The target is a DegV family protein from a Clostridiaceae bacterium.

Target sequence: MTRGTMDVIRKLSDKMPDNTKEAVINYIENTDTAIGVYNALKTKAPYLPIKLRKSGPVLAIHVGLGFVSVSYITE

Starting nanobody, numbered sequentially along the chain: QVQLVESGGGLVQAGGSLRLSCAASGSIFSPNSTGWYRQAPGKQRELVATIFFDGTTIYADSVKGRFTISRDNAKNTVYLQMNSLKPEDTAVYYCRHIDAFGFGNVSYWGQGTQVTVSS

All structures and effects here are predicted, and none comes from measurement.

## Round 1

The starting nanobody is the first template, the best design so far. Its F52, in CDR2, rests against target I35, Y38, N39 and L52, while F103, in CDR3, lies on target A40, T43 and K44. What do F52V and F103N do to predicted affinity?

They lower it sharply, leaving no reliable pose. Removing two aromatic rings probably costs too much buried surface.

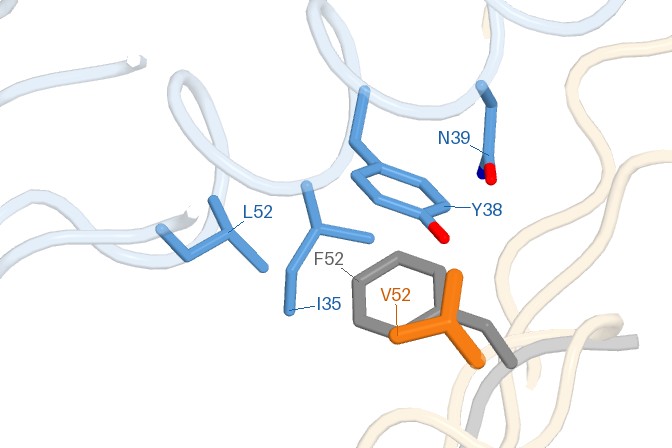
F52V beside target I35, Y38, N39 and L52, with the old side chain gray, the new one orange and target residues blue. In every panel, a dashed line is a polar contact in that particular model; the description keeps to bonds found in a majority of the models.

## Round 2

Binder N32, in CDR1, grazes target N39, and G104 grazes target M6. Following N32R and G104K, how does the binder compare with the template?

It is predicted to bind worse. R32 reaches target N39 and hydrogen-bonds to T43, K104 meets target M6, and binder S33 bonds to N39. However, binder P31 loses its contacts with target N39, K42 and T43, which may outweigh these gains.

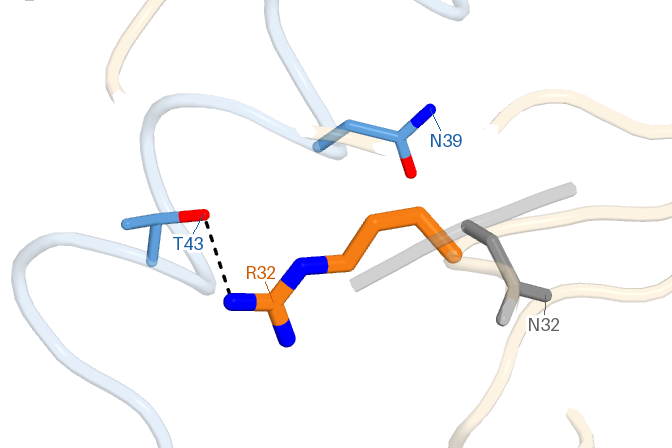
N32R with target N39 and T43.

## Round 3

Binder S33 brushes target I35 and N39, and F53 leans on target K42. Are S33F and F53Y expected to increase affinity?

No, a large decrease is expected, and the model cannot place the binder confidently. A ring at position 33 may crowd the target helix.

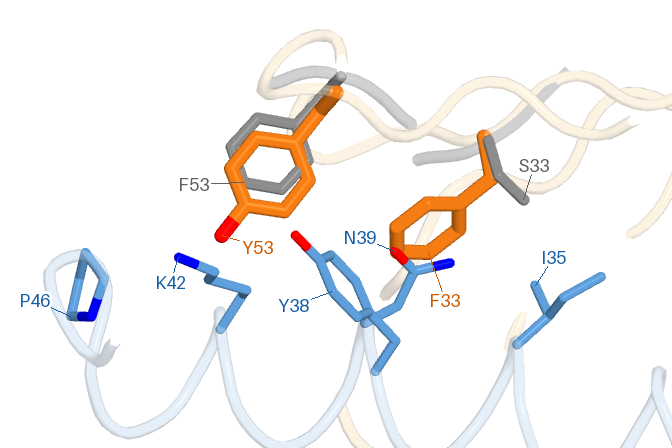
S33F and F53Y laid onto the template's pose, near target I35, N39 and K42.

## Round 4

Binder D54 and T56 both touch and hydrogen-bond to target Y38, and D54 forms a salt bridge with target K42. Do D54S and T56D give a better, worse or equivalent binder?

A worse one, as modelled. Both hydrogen bonds survive, but the salt bridge goes, as does binder F53's contact with K42. Moving the negative charge two positions along apparently fails to replace that pairing.

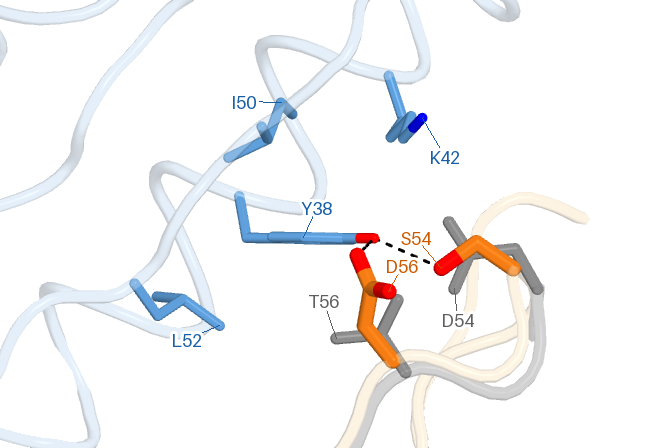
T56D and D54S with target Y38, K42, I50 and L52.

## Round 5

Binder T56 bonds to target Y38, and F103 covers target A40, T43 and K44. Are T56N and F103Y likely to make the binder stickier?

Yes, likely stickier, and both enter the template. N56 keeps its hold on Y38 and adds a hydrogen bond to the backbone of target I50, while Y103 has no lasting contact. The amide's extra reach is a plausible explanation, though neither substitution is tested alone.

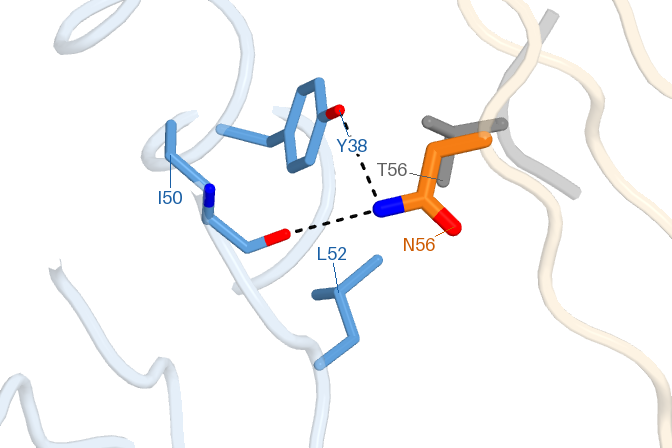
T56N with target Y38, I50 and L52.

## Round 6

Binder P31 sits against target N39, K42 and T43, and F53 against K42. What do P31T and F53Y do to predicted affinity?

They lower it. T31 keeps only N39, and Y53 slips off the target. Binder Y103 finds target I9, R10 and D14, but this seemingly cannot offset the reduced packing around K42.

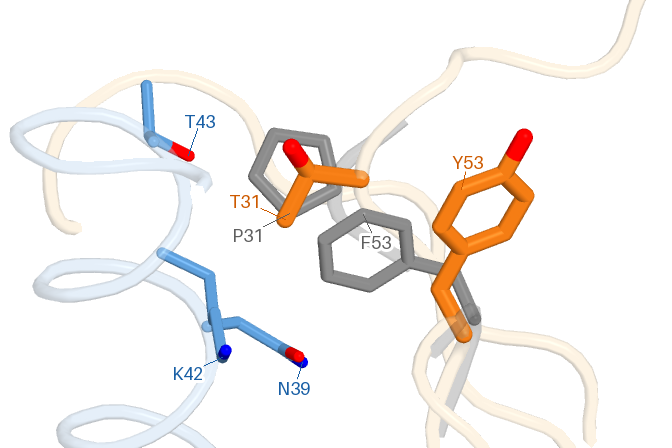
P31T and F53Y with target N39, K42 and T43.

## Round 7

Binder F52 nestles among target I35, Y38 and L52, and D54 pairs with target K42. Following F52Y and D54N, how does the binder compare with the template?

Predicted binding is far worse, with no dependable pose. Both substitutions look conservative, yet one brings a hydroxyl to a largely nonpolar patch and the other removes a charge. Either could be responsible.

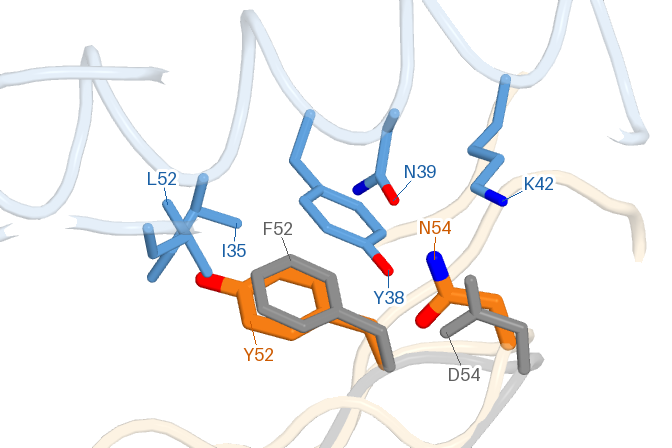
F52Y and D54N laid onto the template's pose, near target I35, Y38, K42 and L52.

## Round 8

Binder D54 and R96 form salt bridges with target K42 and D32, respectively. Are D54F and R96W expected to increase affinity?

No, a steep drop is expected, and no convincing complex emerges. Bulky neutral rings probably leave both target charges without partners.

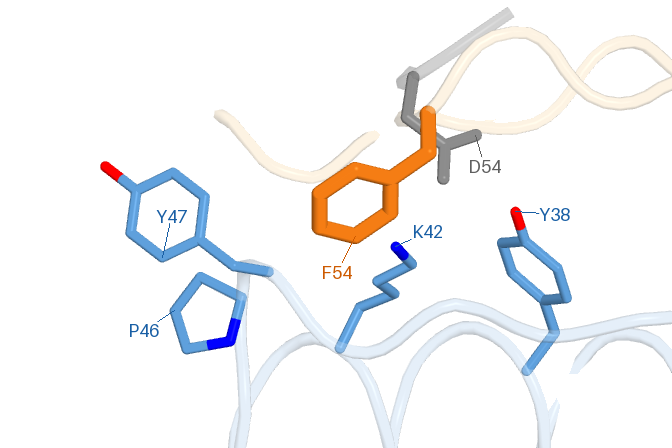
D54F laid onto the template's pose, near target Y38, K42, P46 and Y47.

## Round 9

Binder F52 contacts target I35, Y38 and L52, while G104 hardly reaches target M6. Do F52L and G104L give a better, worse or equivalent binder?

A roughly equivalent one, by prediction, so the template stands. The leucine at binder position 52 keeps all three contacts, and L104 meets target M1. This suggests that a suitably shaped aliphatic side chain can stand in for the ring.

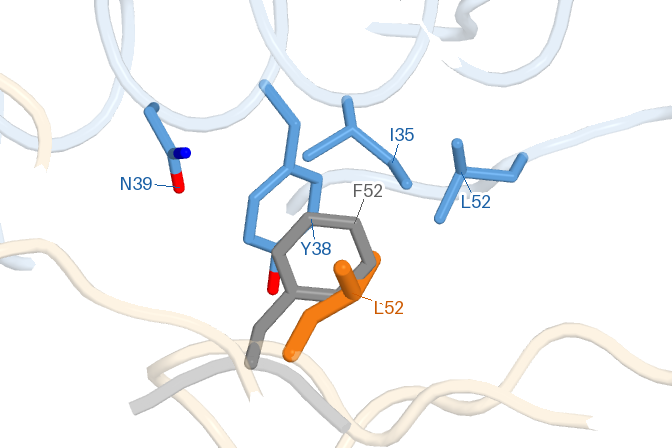
F52L with target I35, Y38, N39 and L52.

## Round 10

Binder N32 skims target N39, and F53 rests on target K42. Are N32T and F53W likely to make the binder stickier?

No, likely less sticky. T32 still only skims N39, and W53 makes no stable contact. The larger ring may fit poorly against the lysine's hydrocarbon stem.

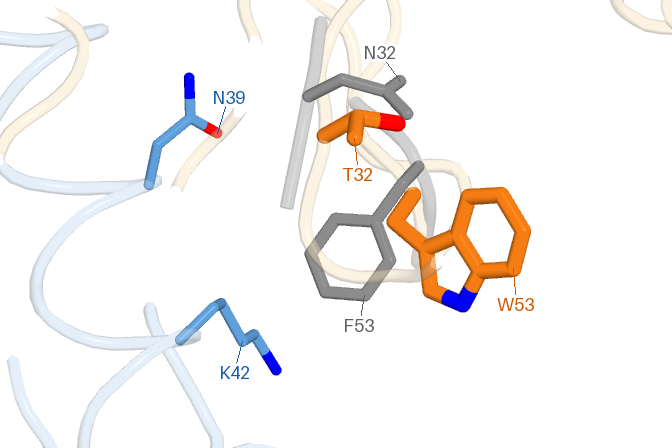
F53W and N32T with target N39 and K42.

## Round 11

Binder F52 lies on target I35, Y38 and L52, and R96 pairs with target D32. What do F52I and R96T do to predicted affinity?

They lower it greatly, and the binder's placement becomes uncertain. Threonine cannot form the salt bridge. Isoleucine, like valine and unlike leucine, also branches next to the backbone, which may suit position 52 poorly.

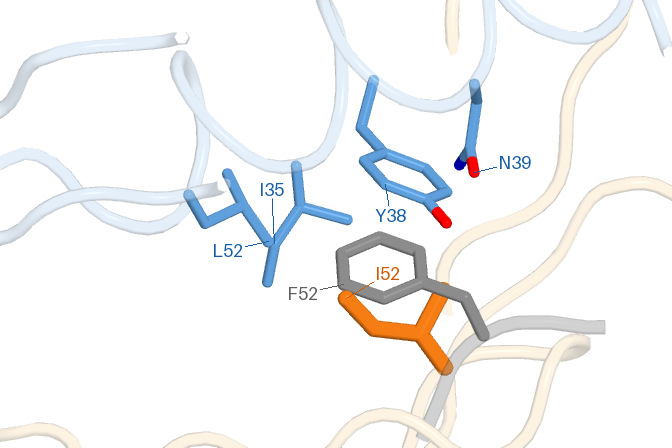
F52I with target I35, Y38, N39 and L52.

## Round 12

Binder S33 and I98 both lightly touch target I35 and N39, and I98 also grazes target M1. Following S33R and I98T, how does the binder compare with the template?

It is predicted to bind far worse, without a trustworthy pose. Arginine may be too large for position 33, while threonine offers less nonpolar surface at 98.

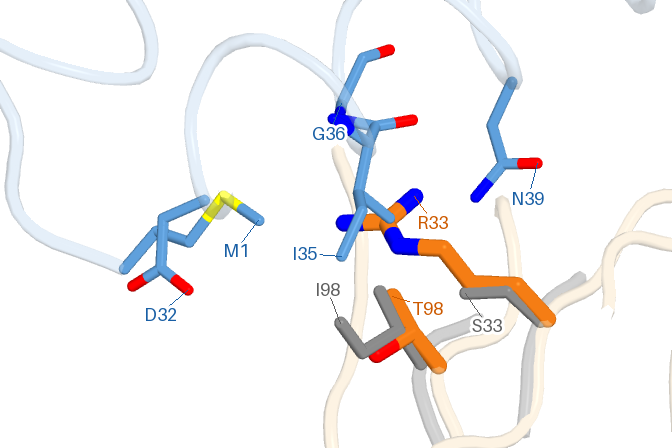
S33R and I98T laid onto the template's pose, near target M1, I35 and N39.

## Round 13

Binder S33 and I98 remain in faint contact with target I35 and N39. Are S33V and I98L expected to increase affinity?

No, a large decrease is expected. Both new side chains press on I35, while binder F53 leaves target K42. Added bulk might shift the loops, but the contacts do not explain so large a fall.

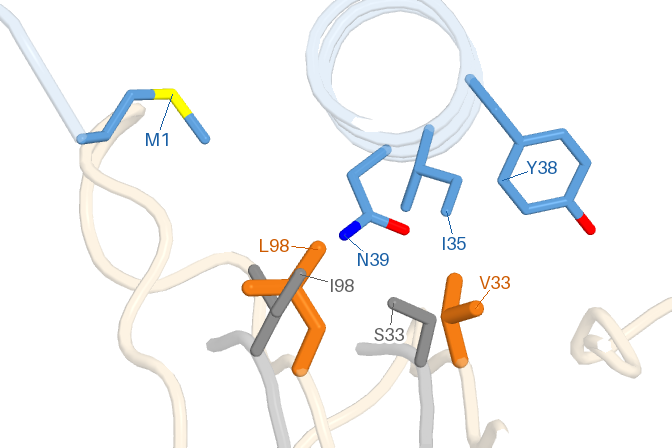
I98L and S33V with target M1, I35, Y38 and N39.

## Round 14

Binder I58, in CDR2, touches target I35 and L52, while S107, in CDR3, has no regular partner. Do I58L and S107D give a better, worse or equivalent binder?

A better one, as modelled, and the template takes both. L58 keeps the same partners and D107 just reaches target M1, while binder P31 loses target N39 and F53 loses target K42. Leucine may fit the nonpolar patch more comfortably, but the contacts leave the gain unexplained.

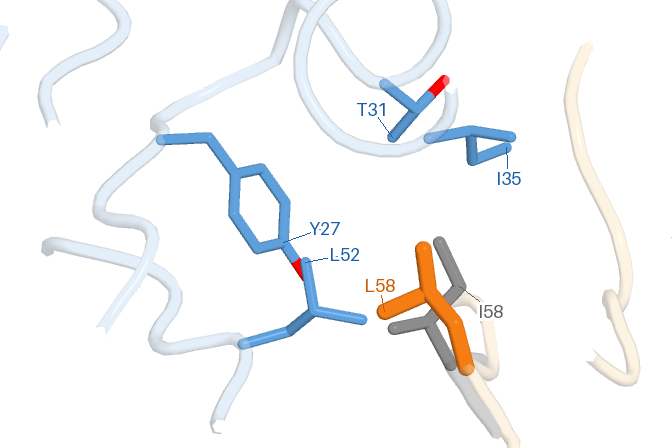
I58L with target Y27, T31, I35 and L52.

## Round 15

Binder N56 lies against target Y38 and hydrogen-bonds to it, and D107 grazes target M1. Are N56S and D107N likely to make the binder stickier?

No, likely much less sticky. S56 keeps the hydrogen bond but loses the packing, and N107 still grazes M1. The shorter side chain or the missing negative charge could account for the decline.

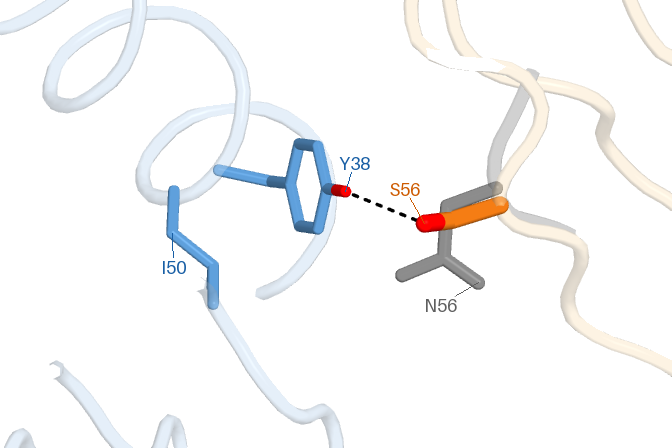
N56S with target Y38 and I50.

## Round 16

Binder P31 contacts target K42 and T43, and N105, in CDR3, contacts target M1. What do P31V and N105Q do to predicted affinity?

They raise it, and both join the template. V31 keeps proline's partners. Q105 settles against target M6 and G36, hydrogen-bonding to the G36 backbone and to N39. Binder F53 now touches target K42 and P46, and framework L47 reaches target I35. Glutamine's extra carbon plausibly brings its amide within bonding range, though valine may contribute too.

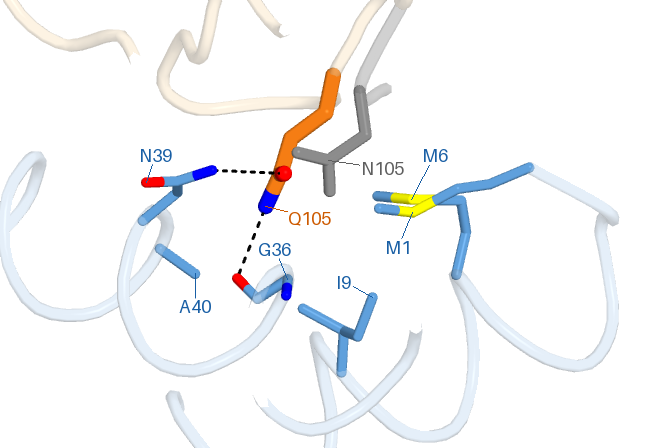
N105Q with target M1, M6, G36 and N39.

## Round 17

Binder S33 now hydrogen-bonds to target N39, and F53 rests on target K42 and P46. Following S33L and F53Q, how does the binder compare with the template?

Predicted binding is far worse. L33 touches target I35 and N39 but cannot make serine's bond, and Q53 disengages. Binder V31, L47 and Q105 each lose a contact, suggesting a wider shift that new contacts from binder Y103 do not offset.

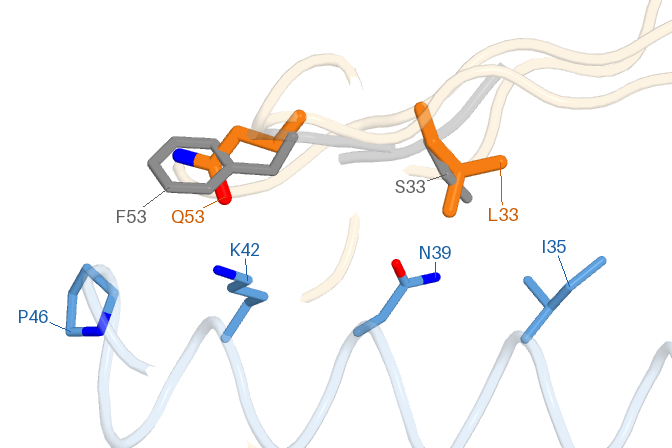
S33L and F53Q with target I35, N39, K42 and P46.

## Round 18

Binder F52 covers target I35, Y38 and L52, and N56 bonds to target Y38 and the I50 backbone. Are F52G and N56A expected to increase affinity?

No, a severe decrease is expected, with no credible pose. Trimming both side chains presumably strips away the packing and hydrogen bonds around Y38 together.

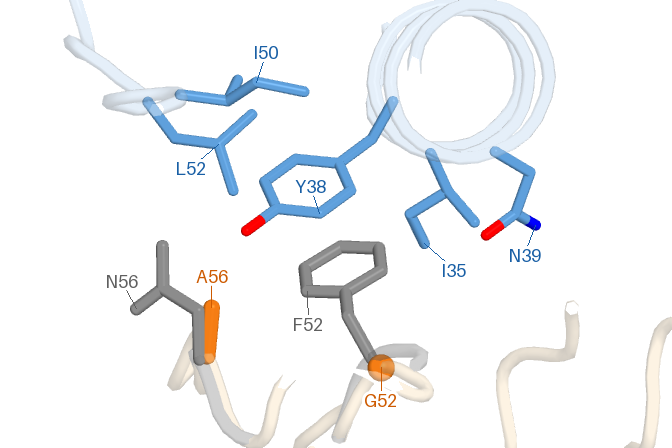
F52G and N56A laid onto the template's pose, near target I35, Y38, I50 and L52.

## Round 19

Binder S33 bonds to target N39, and D107 brushes target M1. Do S33G and D107N give a better, worse or equivalent binder?

A far worse one, by prediction. Neither new residue holds a contact, and binder V31, F53 and Q105 lose target T43, P46 and M6, respectively. Serine's hydroxyl may steady the interface, but D107N also features in round 15's decline and could share the blame.

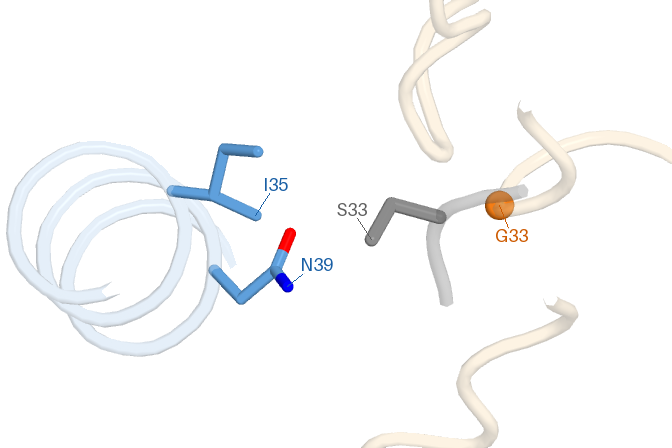
S33G with target I35 and N39.

## What the predictions favor

The best design comes from round 16 and carries P31V, T56N, I58L, F103Y, N105Q and S107D. It has a confidently modelled interface and is predicted to bind far better than the start.

Final sequence: QVQLVESGGGLVQAGGSLRLSCAASGSIFSVNSTGWYRQAPGKQRELVATIFFDGNTLYADSVKGRFTISRDNAKNTVYLQMNSLKPEDTAVYYCRHIDAFGYGQVDYWGQGTQVTVSS

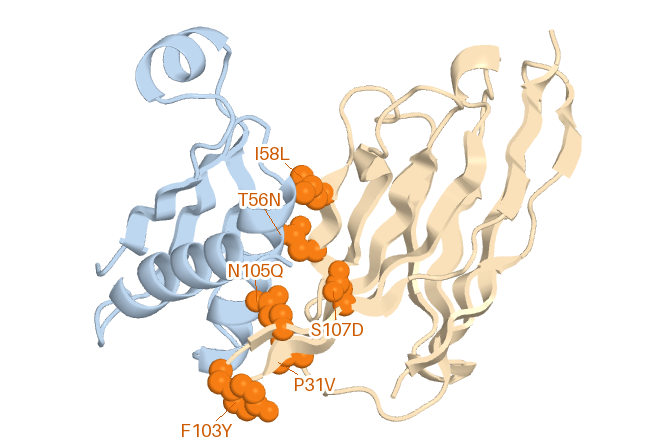
The final complex, with the target pale blue, the binder pale orange and side chains that differ from the start as orange spheres.

The predictions favor nonpolar cover for target I35, Y38 and L52: phenylalanine or perhaps leucine at binder position 52 and leucine at 58, supported by binder L47 and T50. Beside target K42, they favor valine at 31 and phenylalanine at 53.

Around this packing, they favor precisely placed polar groups: asparagine at 56 for target Y38 and the I50 backbone, glutamine at 105 for target G36 and N39, and serine at 33 for N39. Binder D54, D61 and R96 supply opposite charges to target K42, K54 and D32. Aspartate at 107 is worth keeping, although its role is unclear.

The predictions argue against replacing binder S33 or F53, removing the charge at 54 or 96, or putting glycine, valine, isoleucine or tyrosine at 52. Because every substitution comes paired with another, these preferences are inferences about individual positions.